The target, a GIY-YIG nuclease family protein from Boletales (possibly a single domain of it): MSSPVPYATALTPVQVPLGHFPIEVVQFWRGERAPGQPFPPHWAIFVRTAGSLGNYYHVLGNVDTFRVAIERNFQQTNGGAWRGTHTVGYVAPHHLAALESALYHVPVVRYDPSWNTQRWVHEAIRTLRSLNFFIHPEVTTARLQTQMACLLEAWENGEI

The starting binder, a 124-residue nanobody: QVQLQESGGGLEQAGDSLRLSCAASGLTVDTYDMGWFRQAPGKEREFVAYIDVILGRNYYTNSVKGRFTISRDNAKNTVYLQMNSLKPEDTAVYYCARAREPFSSTSAEYYDYWGQGTQVTVSS

Predicted complex (target, then binder):
């Protein structure tokens, strides 16, 4: 009998079919507005293609310059800025190009201080689901937000 | 408290090599993007290189591509700039800087902590 994870969770693990690529949401430290007041973590979508290797899809820049970026063949490591990863779905390798095209066209919002890379990821997931890529049904905006917060807390407590 | 201290500057001849070091305290160099900028007399501070903590990718201004290499040593908490094939136009004060957030741009405004600088002078 397997043990439960050592930290709180809001979503169940996704079972990825053999030969499919996991679709993950990964978050990174983003600095602080003031001591003890961290910015919300930077979120990205990572499609894991082999071991720790995969592709990042996210928004780079700031409120004035936000743009979608695709970064292929990068390692995802649990290094200094990493703050947790959650698998939200999967994609067959032959559908990767279509997934990339869909993500590239998810709109960015500029000149709105309330908009950030987490909002882009939520819209990206909604877009992928609407185009019939597999995203686990439990992955709603609220539950994903809670899951990523749980992962951040787990990282802070040394549990991941 | 965050501190960045550059070292390794000096007087060199065109064609020589030099390695700059940036020792960090109050932060770990694998938590933030780290960059090198330079400022020649009477000019604005300009981007030289940065190392991306998340992607592990190095970025360079065009005039130094193929000649300069940024790297880091996490055990020593230090960032390096290896400067090969130096040219007189490389003469400047070189500054180490910490990016405010990951995936920083080449603009100095995205960097929130700076070292004191180290002078590099290249004679022809």
């Amino acid at each position: 009998m397997s043990s439960p994870v050592p930290y709180a969770t809001a979503l169940t693990p996704v079972q990825v079919p053999l030969g499919h690529f996991p679709i993950e949401v990964v978050q990174f430290w983003r600095g602080e507005r003031a001591p003890g007041q961290p910015f919300p973590p930077h979120w990205a979508i990572f499609v894991r293609t082999a071991g720790s290797l995969g592709n990042y899809y996210h928004v780079l820049g700031n409120v004035d310059t936000f743009r979608v970026a695709i970064e292929r063949n990068f390692q995802q490591t649990n290094g200094g800025a990493w703050r947790g990863t959650h698998t939200v779905g999967y994609v067959a390798p032959h559908h990767l190009a279509a997934l990339e095209s869909a993500l590239y066209h998810v709109p960015v919002v500029r000149y709105d201080p309330s908009w950030n890379t987490q909002r882009w990821v939520h819209e990206a997931i909604r877009t992928l689901r609407s185009l019939n890529f597999f995203i686990h049904p439990e992955v709603t905006t609220a539950r994903l937000q809670t899951q990523m917060a749980c992962l951040l807390e787990a990282w802070e407590n040394g549990e991941i | 408290q965050v501190q960045l201290q550059e070292s390794g500057g000096g007087l060199e001849q065109a064609g020589d090599s030099l390695r700059l070091s940036c020792a960090a305290s109050g932060l770990t160099v694998d938590t933030y993007d780290m960059g090198w900028f330079r400022q020649a007399p009477g000019k604005e501070r300009e981007f030289v290189a940065y190392i991306d903590v998340i992607l592990g990718r190095n970025y360079y201004t065009n005039s130094v591509k193929g000649r300069f290499t940024i790297s880091r040593d996490n055990a020593k908490n230090t960032v390096y700039l290896q400067m090969n094939s130096l040219k007189p136009e490389d003469t400047a004060v070189y500054y180490c800087a910490r990016a405010r957030e990951p995936f920083s741009s080449t603009s100095a405004e995205y960097y929130d902590y700076w070292g004191q600088g180290t002078q590099v002078t290249v004679s022809s």

Residues are numbered sequentially along each chain, without an antibody numbering scheme. Every structure and outcome here is a computer prediction, and none has been tested in the laboratory.

The site combines strands and loops. At the start, the binder's CDR1 lies against target loop residues W29 and G80. CDR2 meets the target's A81 and the strand residues F28, Y56, E71 and F74. CDR3 reaches target H42, H58 and L60 on the strands and W29, R30 and N62 in the loops. Each round mutates the running best and is compared with it.

Round 1: What does P102→D do in CDR3?

Prediction: The variant is predicted to bind much worse. The proline packs against target W29 and R30, and with aspartate there is no reliable binding pose. A negative charge might seem suited to an arginine neighbour, but it probably cannot replace the ring's nonpolar surface or its restraint on the loop. The starting design stays.

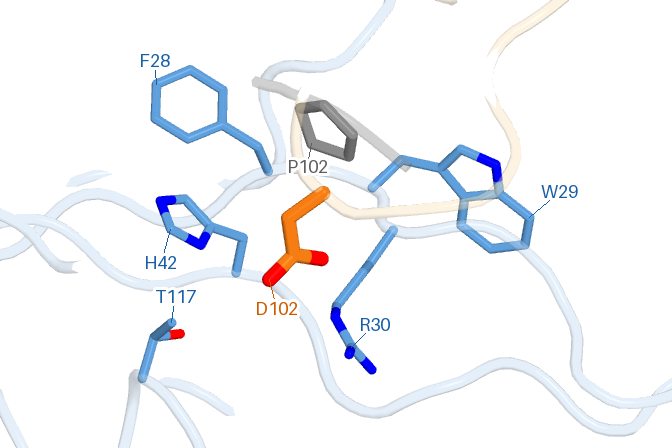
P102→D laid onto the earlier pose near target W29, R30 and H42, with the old side chain gray, the new one orange and target residues blue. Throughout, dashed lines are the polar contacts of just the one model drawn; the text counts only contacts that most of the models share.

Round 2: How does the binder fare with R100→Q + E101→D, also in CDR3?

Prediction: The pair is predicted to diminish binding and is dropped. R100 only grazes target R30 and G31, while E101 packs on R30 and forms a salt bridge with it. The variant has no dependable pose. Aspartate may be too short for that bridge, though the two mutations cannot be judged separately.

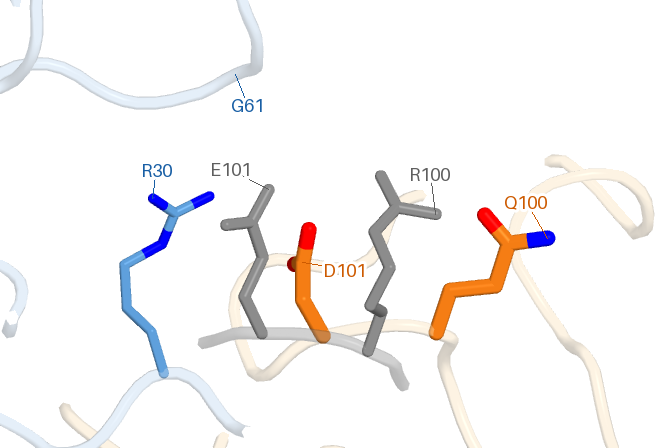
R100→Q + E101→D beside target R30 and G61.

Round 3: What follows from Y32→V + F103→R, in CDR1 and CDR3?

Prediction: Much worse binding is predicted, so neither is kept. Y32 packs on target W29 and hydrogen-bonds to it, and F103 rests on target H42, H58 and L60. With both rings gone, the binder's placement becomes uncertain. Valine cannot make a side-chain hydrogen bond, and arginine brings charge to a partly nonpolar patch, so either could be responsible.

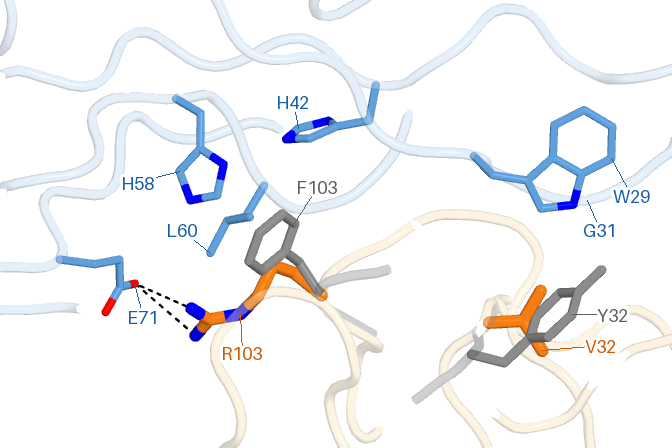
Y32→V + F103→R with target W29, H42, H58 and L60.

Round 4: What about exchanging two CDR2 neighbours, I54→L + L55→I?

Prediction: This version is predicted to bind far worse and is set aside. I54 sits on target F28, and L55 on target Y56, E71 and F74. After the exchange no convincing pose emerges. Leucine and isoleucine are equal in size but branch at different points, which suggests that shape matters in at least one of these positions.

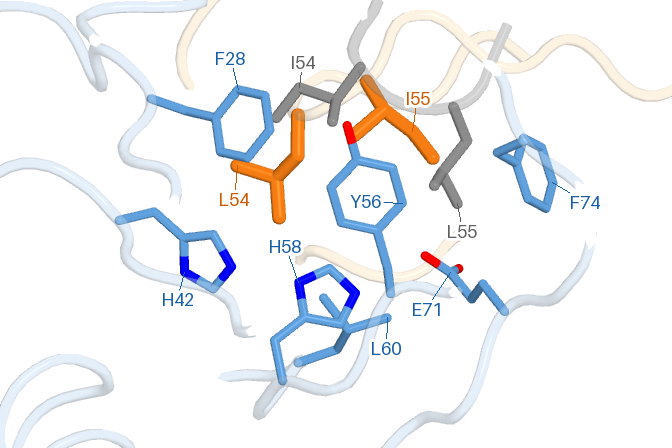
I54→L + L55→I among target F28, Y56, E71 and F74.

Round 5: Does D30→S in CDR1 make a difference?

Prediction: It is predicted to diminish binding, and D30 stays. The aspartate merely brushes target G80 and A81, yet the serine variant cannot be placed with confidence. Such light contact does not explain the result.

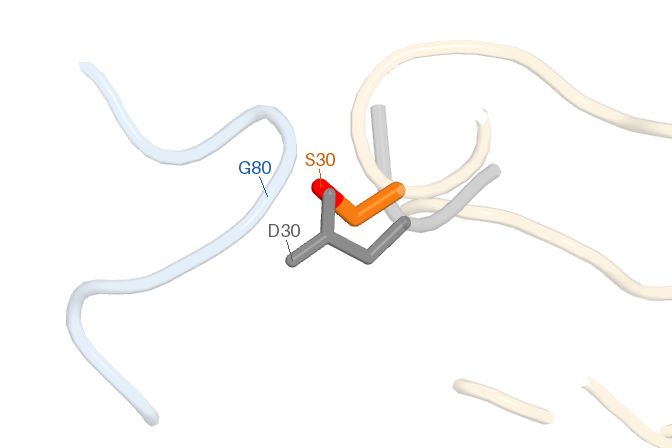
D30→S next to target G80.

Round 6: What is the effect of V53→R in CDR2?

Prediction: The nanobody is predicted to bind better. Valine packs on target A81. Arginine keeps that contact and adds a hydrogen bond to the backbone of target W29. Its long stem and polar tip probably let it serve both loops at once. This becomes the running best.

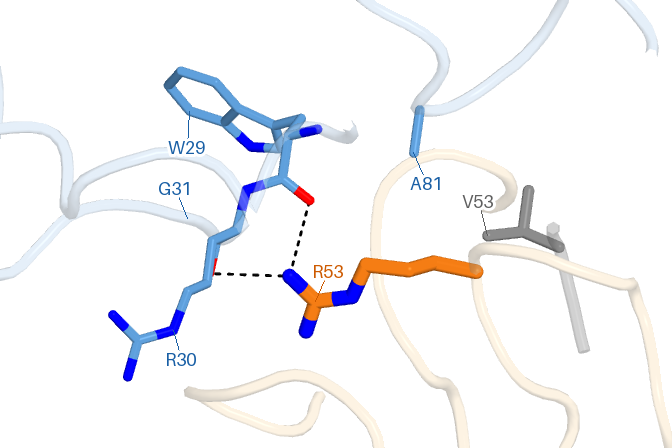
V53→R with target W29, R30, G31 and A81.

Round 7: How does T31→Y + Y110→D, in CDR1 and CDR3, turn out?

Prediction: The pair is predicted to boost binding greatly, and both carry forward. T31 packs only on target G80, whereas the tyrosine also reaches target W29 and W155, and the binder's D30 gains a hydrogen bond to the G80 backbone. Position 110 hardly meets target N62 before or after. The added aromatic packing is a plausible cause, but this round does not isolate it.

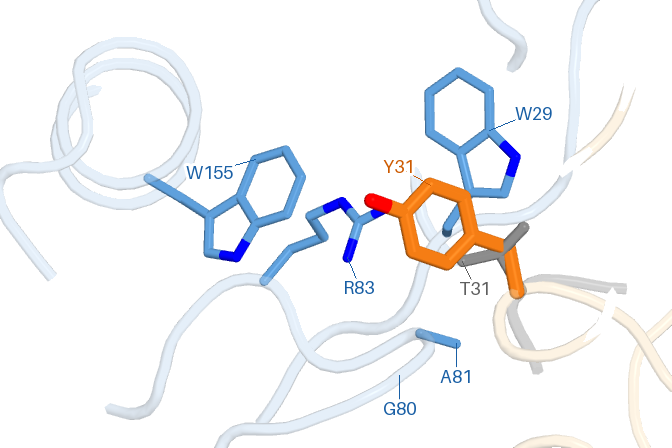
T31→Y among target W29, G80 and W155.

Round 8: What happens with D30→E + Y32→N + L55→G + R100→K, across the three CDRs?

Prediction: The combination is predicted to bind much worse and is discarded. Beforehand, D30 bonds to target G80, Y32 holds target W29 and G31, L55 covers target Y56, E71 and F74, and R100 skims target R30. Afterwards there is no trustworthy pose. Losing both a ring and a leucine removes considerable packing surface, although no single mutation can be blamed.

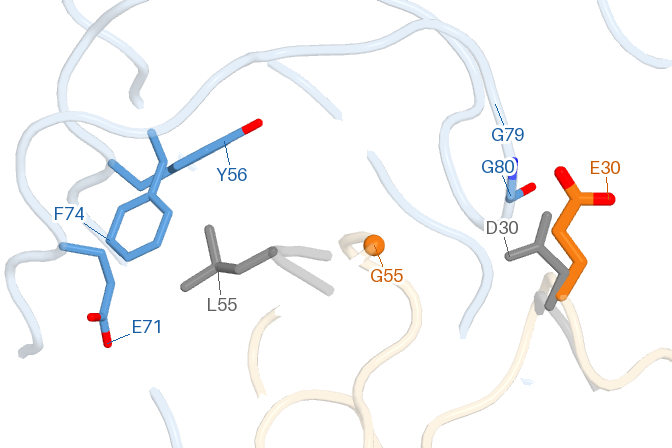
L55→G and D30→E laid onto the earlier pose, near target Y56, E71, F74 and G80.

Round 9: What does Y31→T do on its own?

Prediction: Restoring threonine is predicted to diminish binding sharply. The packing on target W29 and W155 disappears, leaving G80, and the binder's D30 loses its hydrogen bond to the G80 backbone. Since D110 is still present, this points to the tyrosine as a major source of the gain in round 7. The running best keeps Y31.

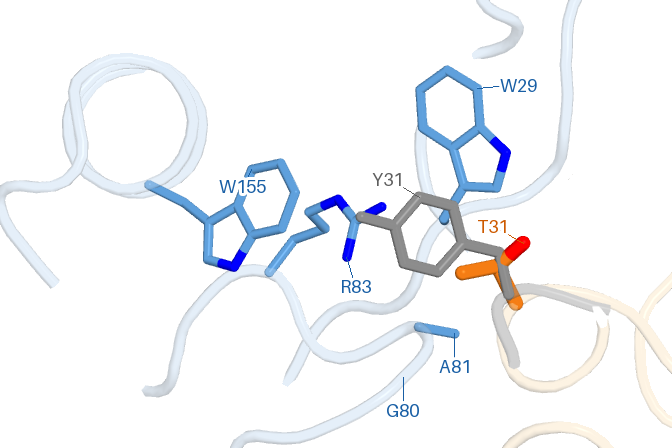
Y31→T with target W29, G80 and W155.

Round 10: And what of Y31→T + L55→I + E101→G + P102→A?

Prediction: Together they are predicted to bind better, and all four enter the running best. The pose shifts. T31 again gives up target W29 and W155, while I55 retains the leucine's partners, target Y56, E71 and F74. G101 trades the salt bridge with target R30 for a hydrogen bond from its own backbone, and position 102 moves from target H42 to N62.

Elsewhere, the binder's R100 gains target F39, and F103 gains target F28 but leaves H58. The binder's D30 loses its bond to target G80, R57 leaves target F74, and D52 comes close to the like-charged target E71. A smaller, more flexible CDR3 may allow a new fit that outweighs these costs, but the credit belongs to the set.

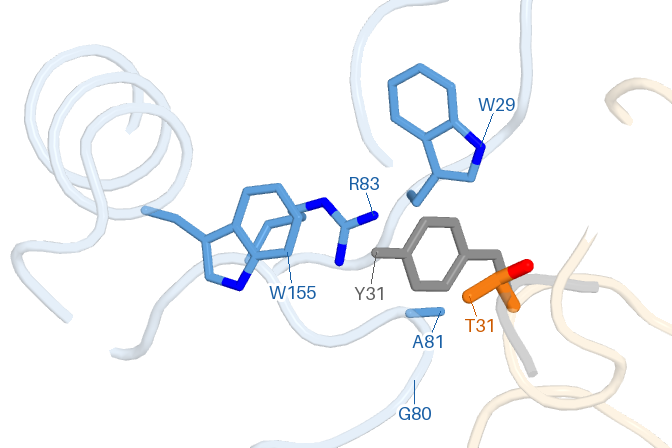
Y31→T shown against target W29, G80, A81 and W155.

Round 11: Where does I54→L + G101→Y lead?

Prediction: It leads to far worse predicted binding and is not retained. I54 packs on target F28 and Y56, and the backbone of G101 bonds to target R30. The variant finds no reliable pose. I54→L also featured in round 4, which casts suspicion on it, but a bulky ring in place of glycine could equally upset CDR3.

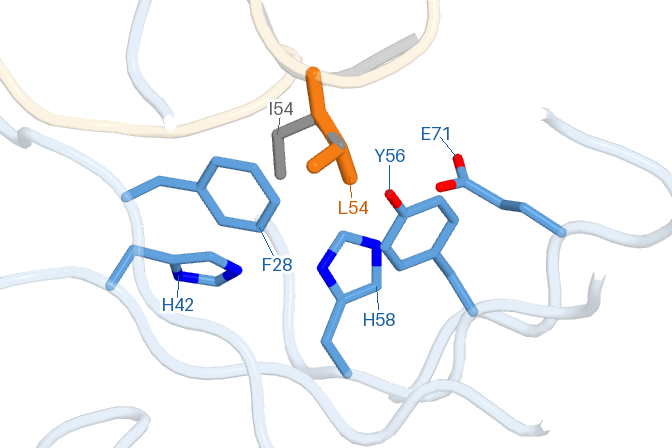
I54→L near target F28, Y56 and H58.

Round 12: What is the outcome of I55→Q + R57→G + F103→W + S104→W?

Prediction: These are predicted to diminish binding severely, and the running best is unchanged. I55 covers target Y56, E71 and F74, and R57 forms a salt bridge with E71. F103 packs on target F28, R30 and H42 and pairs backbones with target G61, while S104 touches target L60 and bonds through its backbone to target R67. No credible pose survives. Stripping CDR2 of hydrophobic surface and charge may be costly, and the tryptophans may crowd CDR3.

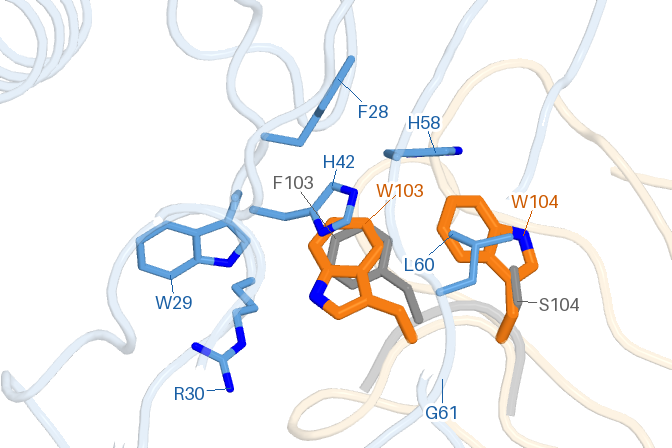
F103→W and S104→W laid onto the earlier pose, near target F28, R30, H42, L60 and G61.

Round 13: How does CDR2 respond to R53→I + R57→Y?

Prediction: The variant is predicted to bind much worse, so both arginines stay. R53 bonds to the backbone of target W29 and packs on target A81, and R57 pairs with target E71. Without them the pose is uncertain. Isoleucine cannot supply that hydrogen bond and tyrosine cannot form a salt bridge, so both losses may count.

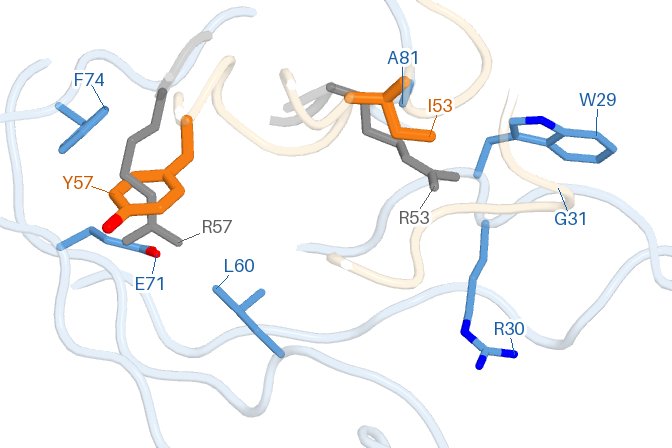
R53→I + R57→Y with target W29, E71, F74 and A81.

Round 14: What comes of G101→L + D110→E in CDR3?

Prediction: Binding is predicted to be far worse, and the pair is rejected. L101 keeps the backbone hydrogen bond to target R30 and adds packing on target F39. E110 still touches target N62 but lacks the hydrogen bond that D110 makes in the shifted pose. That lost bond or reduced loop freedom could explain the drop, and the extra packing does not make up for it.

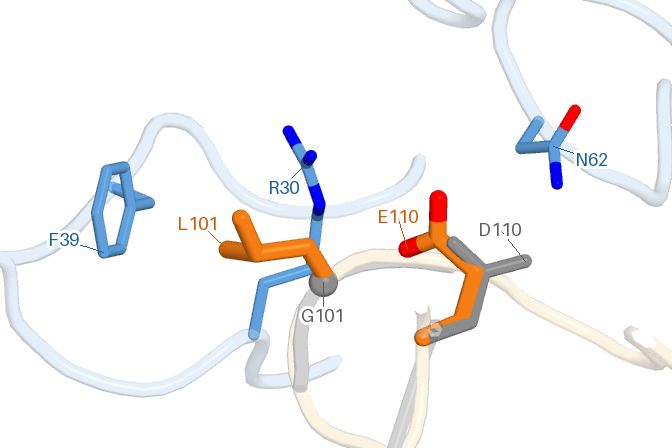
G101→L + D110→E beside target R30, F39 and N62.

Round 15: What does R57→I do alone?

Prediction: It is predicted to diminish binding greatly. Isoleucine packs on target E71 but cannot form the salt bridge. The pose shifts, separating the binder's D30 from target G80 and its A102 from target N62. Although the mutation removes a like-charge encounter with target R67, the attraction to E71 seems to matter more. R57 remains.

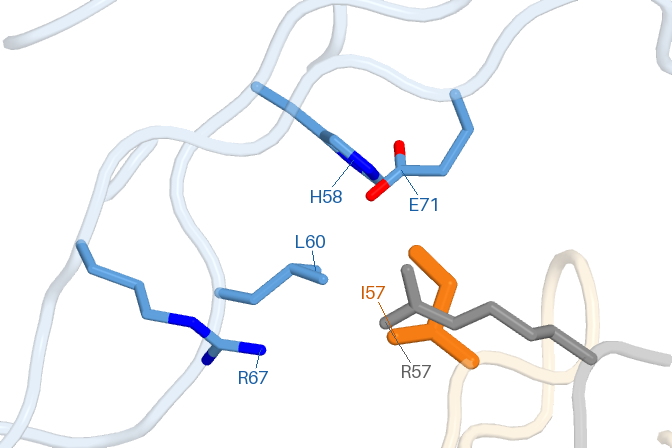
R57→I near target L60, R67 and E71.

Round 16: What about Y50→F + R100→G, in CDR2 and CDR3?

Prediction: This pair is predicted to boost binding and joins the running best. Y50 only grazes target R67, and F50 has no consistent target contact. R100 packs on target F39, whereas G100 just brushes target R30. The contacts do not explain the gain. Removing a positive charge near R30 or freeing the loop might help, but neither mutation is tested alone.

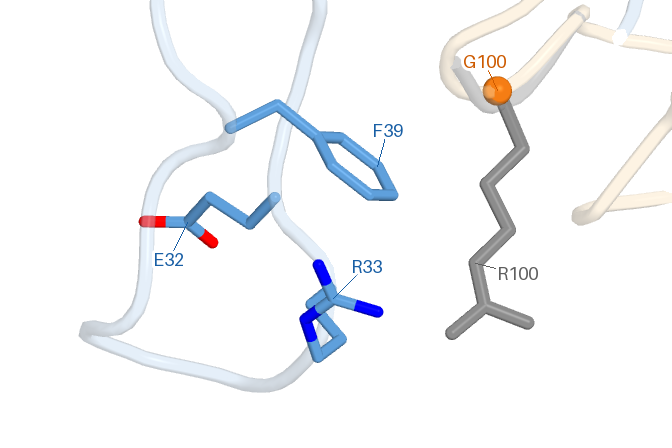
R100→G with target E32, R33 and F39.

Round 17: How does I54→F fare in CDR2?

Prediction: The phenylalanine variant is predicted to bind worse, and I54 is kept. The ring retains target F28 and Y56 and adds H58 and E71. The binder's F103 also gains target L60, and D52 no longer sits close to target E71. These changes look favorable and do not account for the outcome. Isoleucine's compact shape may simply fit better.

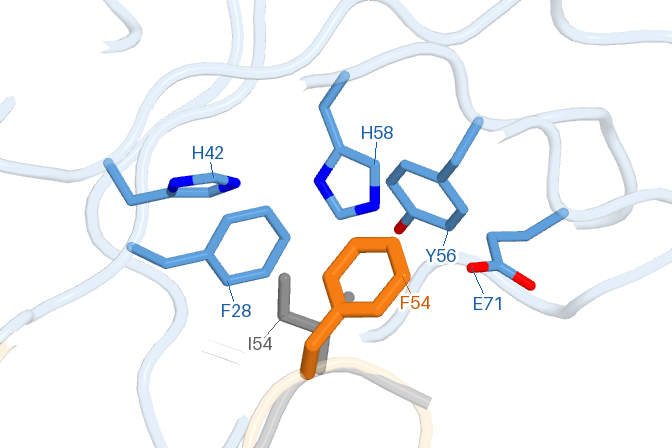
I54→F among target F28, Y56, H58 and E71.

Round 18: What results from D30→K + G100→Y, in CDR1 and CDR3?

Prediction: The pair is predicted to diminish binding and is left out. K30 still packs on target G80 but loses the backbone pairing with target A81, and the binder's Y32 leaves target G31. In return, Y100 reaches target F39, T31 gains target W29 and A81, and G101 pairs backbones with target R30. The charge reversal may disturb CDR1, but the tyrosine's share is unknown.

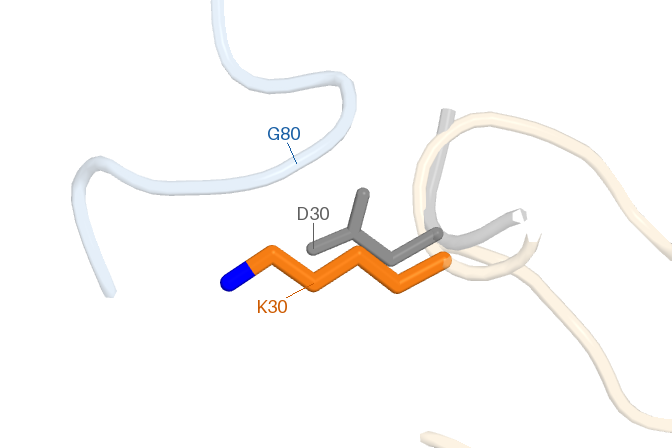
D30→K beside target G80.

Which design is best overall?

It is the one from round 16, carrying Y50→F + V53→R + L55→I + R100→G + E101→G + P102→A + Y110→D. It is predicted to bind far better than the starting nanobody, with a confidently modelled interface.

Its sequence: QVQLQESGGGLEQAGDSLRLSCAASGLTVDTYDMGWFRQAPGKEREFVAFIDRIIGRNYYTNSVKGRFTISRDNAKNTVYLQMNSLKPEDTAVYYCARAGGAFSSTSAEDYDYWGQGTQVTVSS

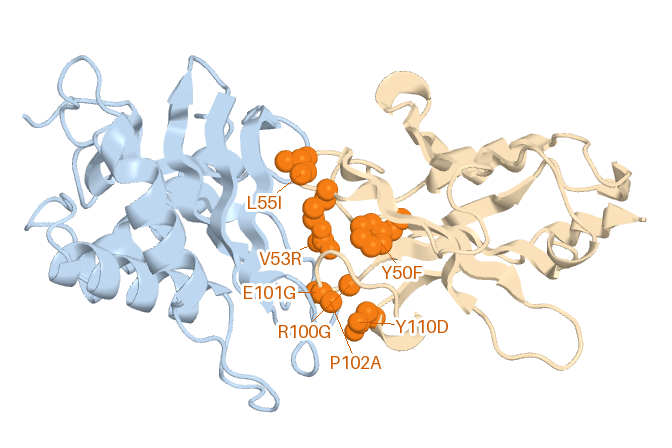
The final complex, with the target pale blue, the binder pale orange and side chains that differ from the start as orange spheres.

What does this target want from a binder?

The predictions favor compact hydrophobic side chains at binder positions 54 and 55, against the target's aromatic F28, Y56 and F74. They favor arginine at 53, which reaches the backbone of target W29 and R30. Arginine at 57 is also preferred, although its salt bridge to target E71 is not among the final model's steady contacts.

In CDR1, the favored residues are D30 against target G80 and A81, and Y32 on target W29. Tyrosine at 31 helps in the earlier pose, while the best design uses threonine. In CDR3, the predictions favor small residues at 100 to 102 followed by F103 on target R30 and H42, with backbone hydrogen bonds to target R30 and G61. S104 lies on target L60, and D110 bonds to target N62. Most of these CDR3 preferences rest on combined mutations.

The predictions argue against serine at 30, phenylalanine at 54, isoleucine at 57 and, in the starting pose, aspartate at 102. With less certainty, they discourage leucine at 54, removing the rings at 32 and 103, and adding bulk to the small CDR3 positions, even where a larger side chain touches more of the target.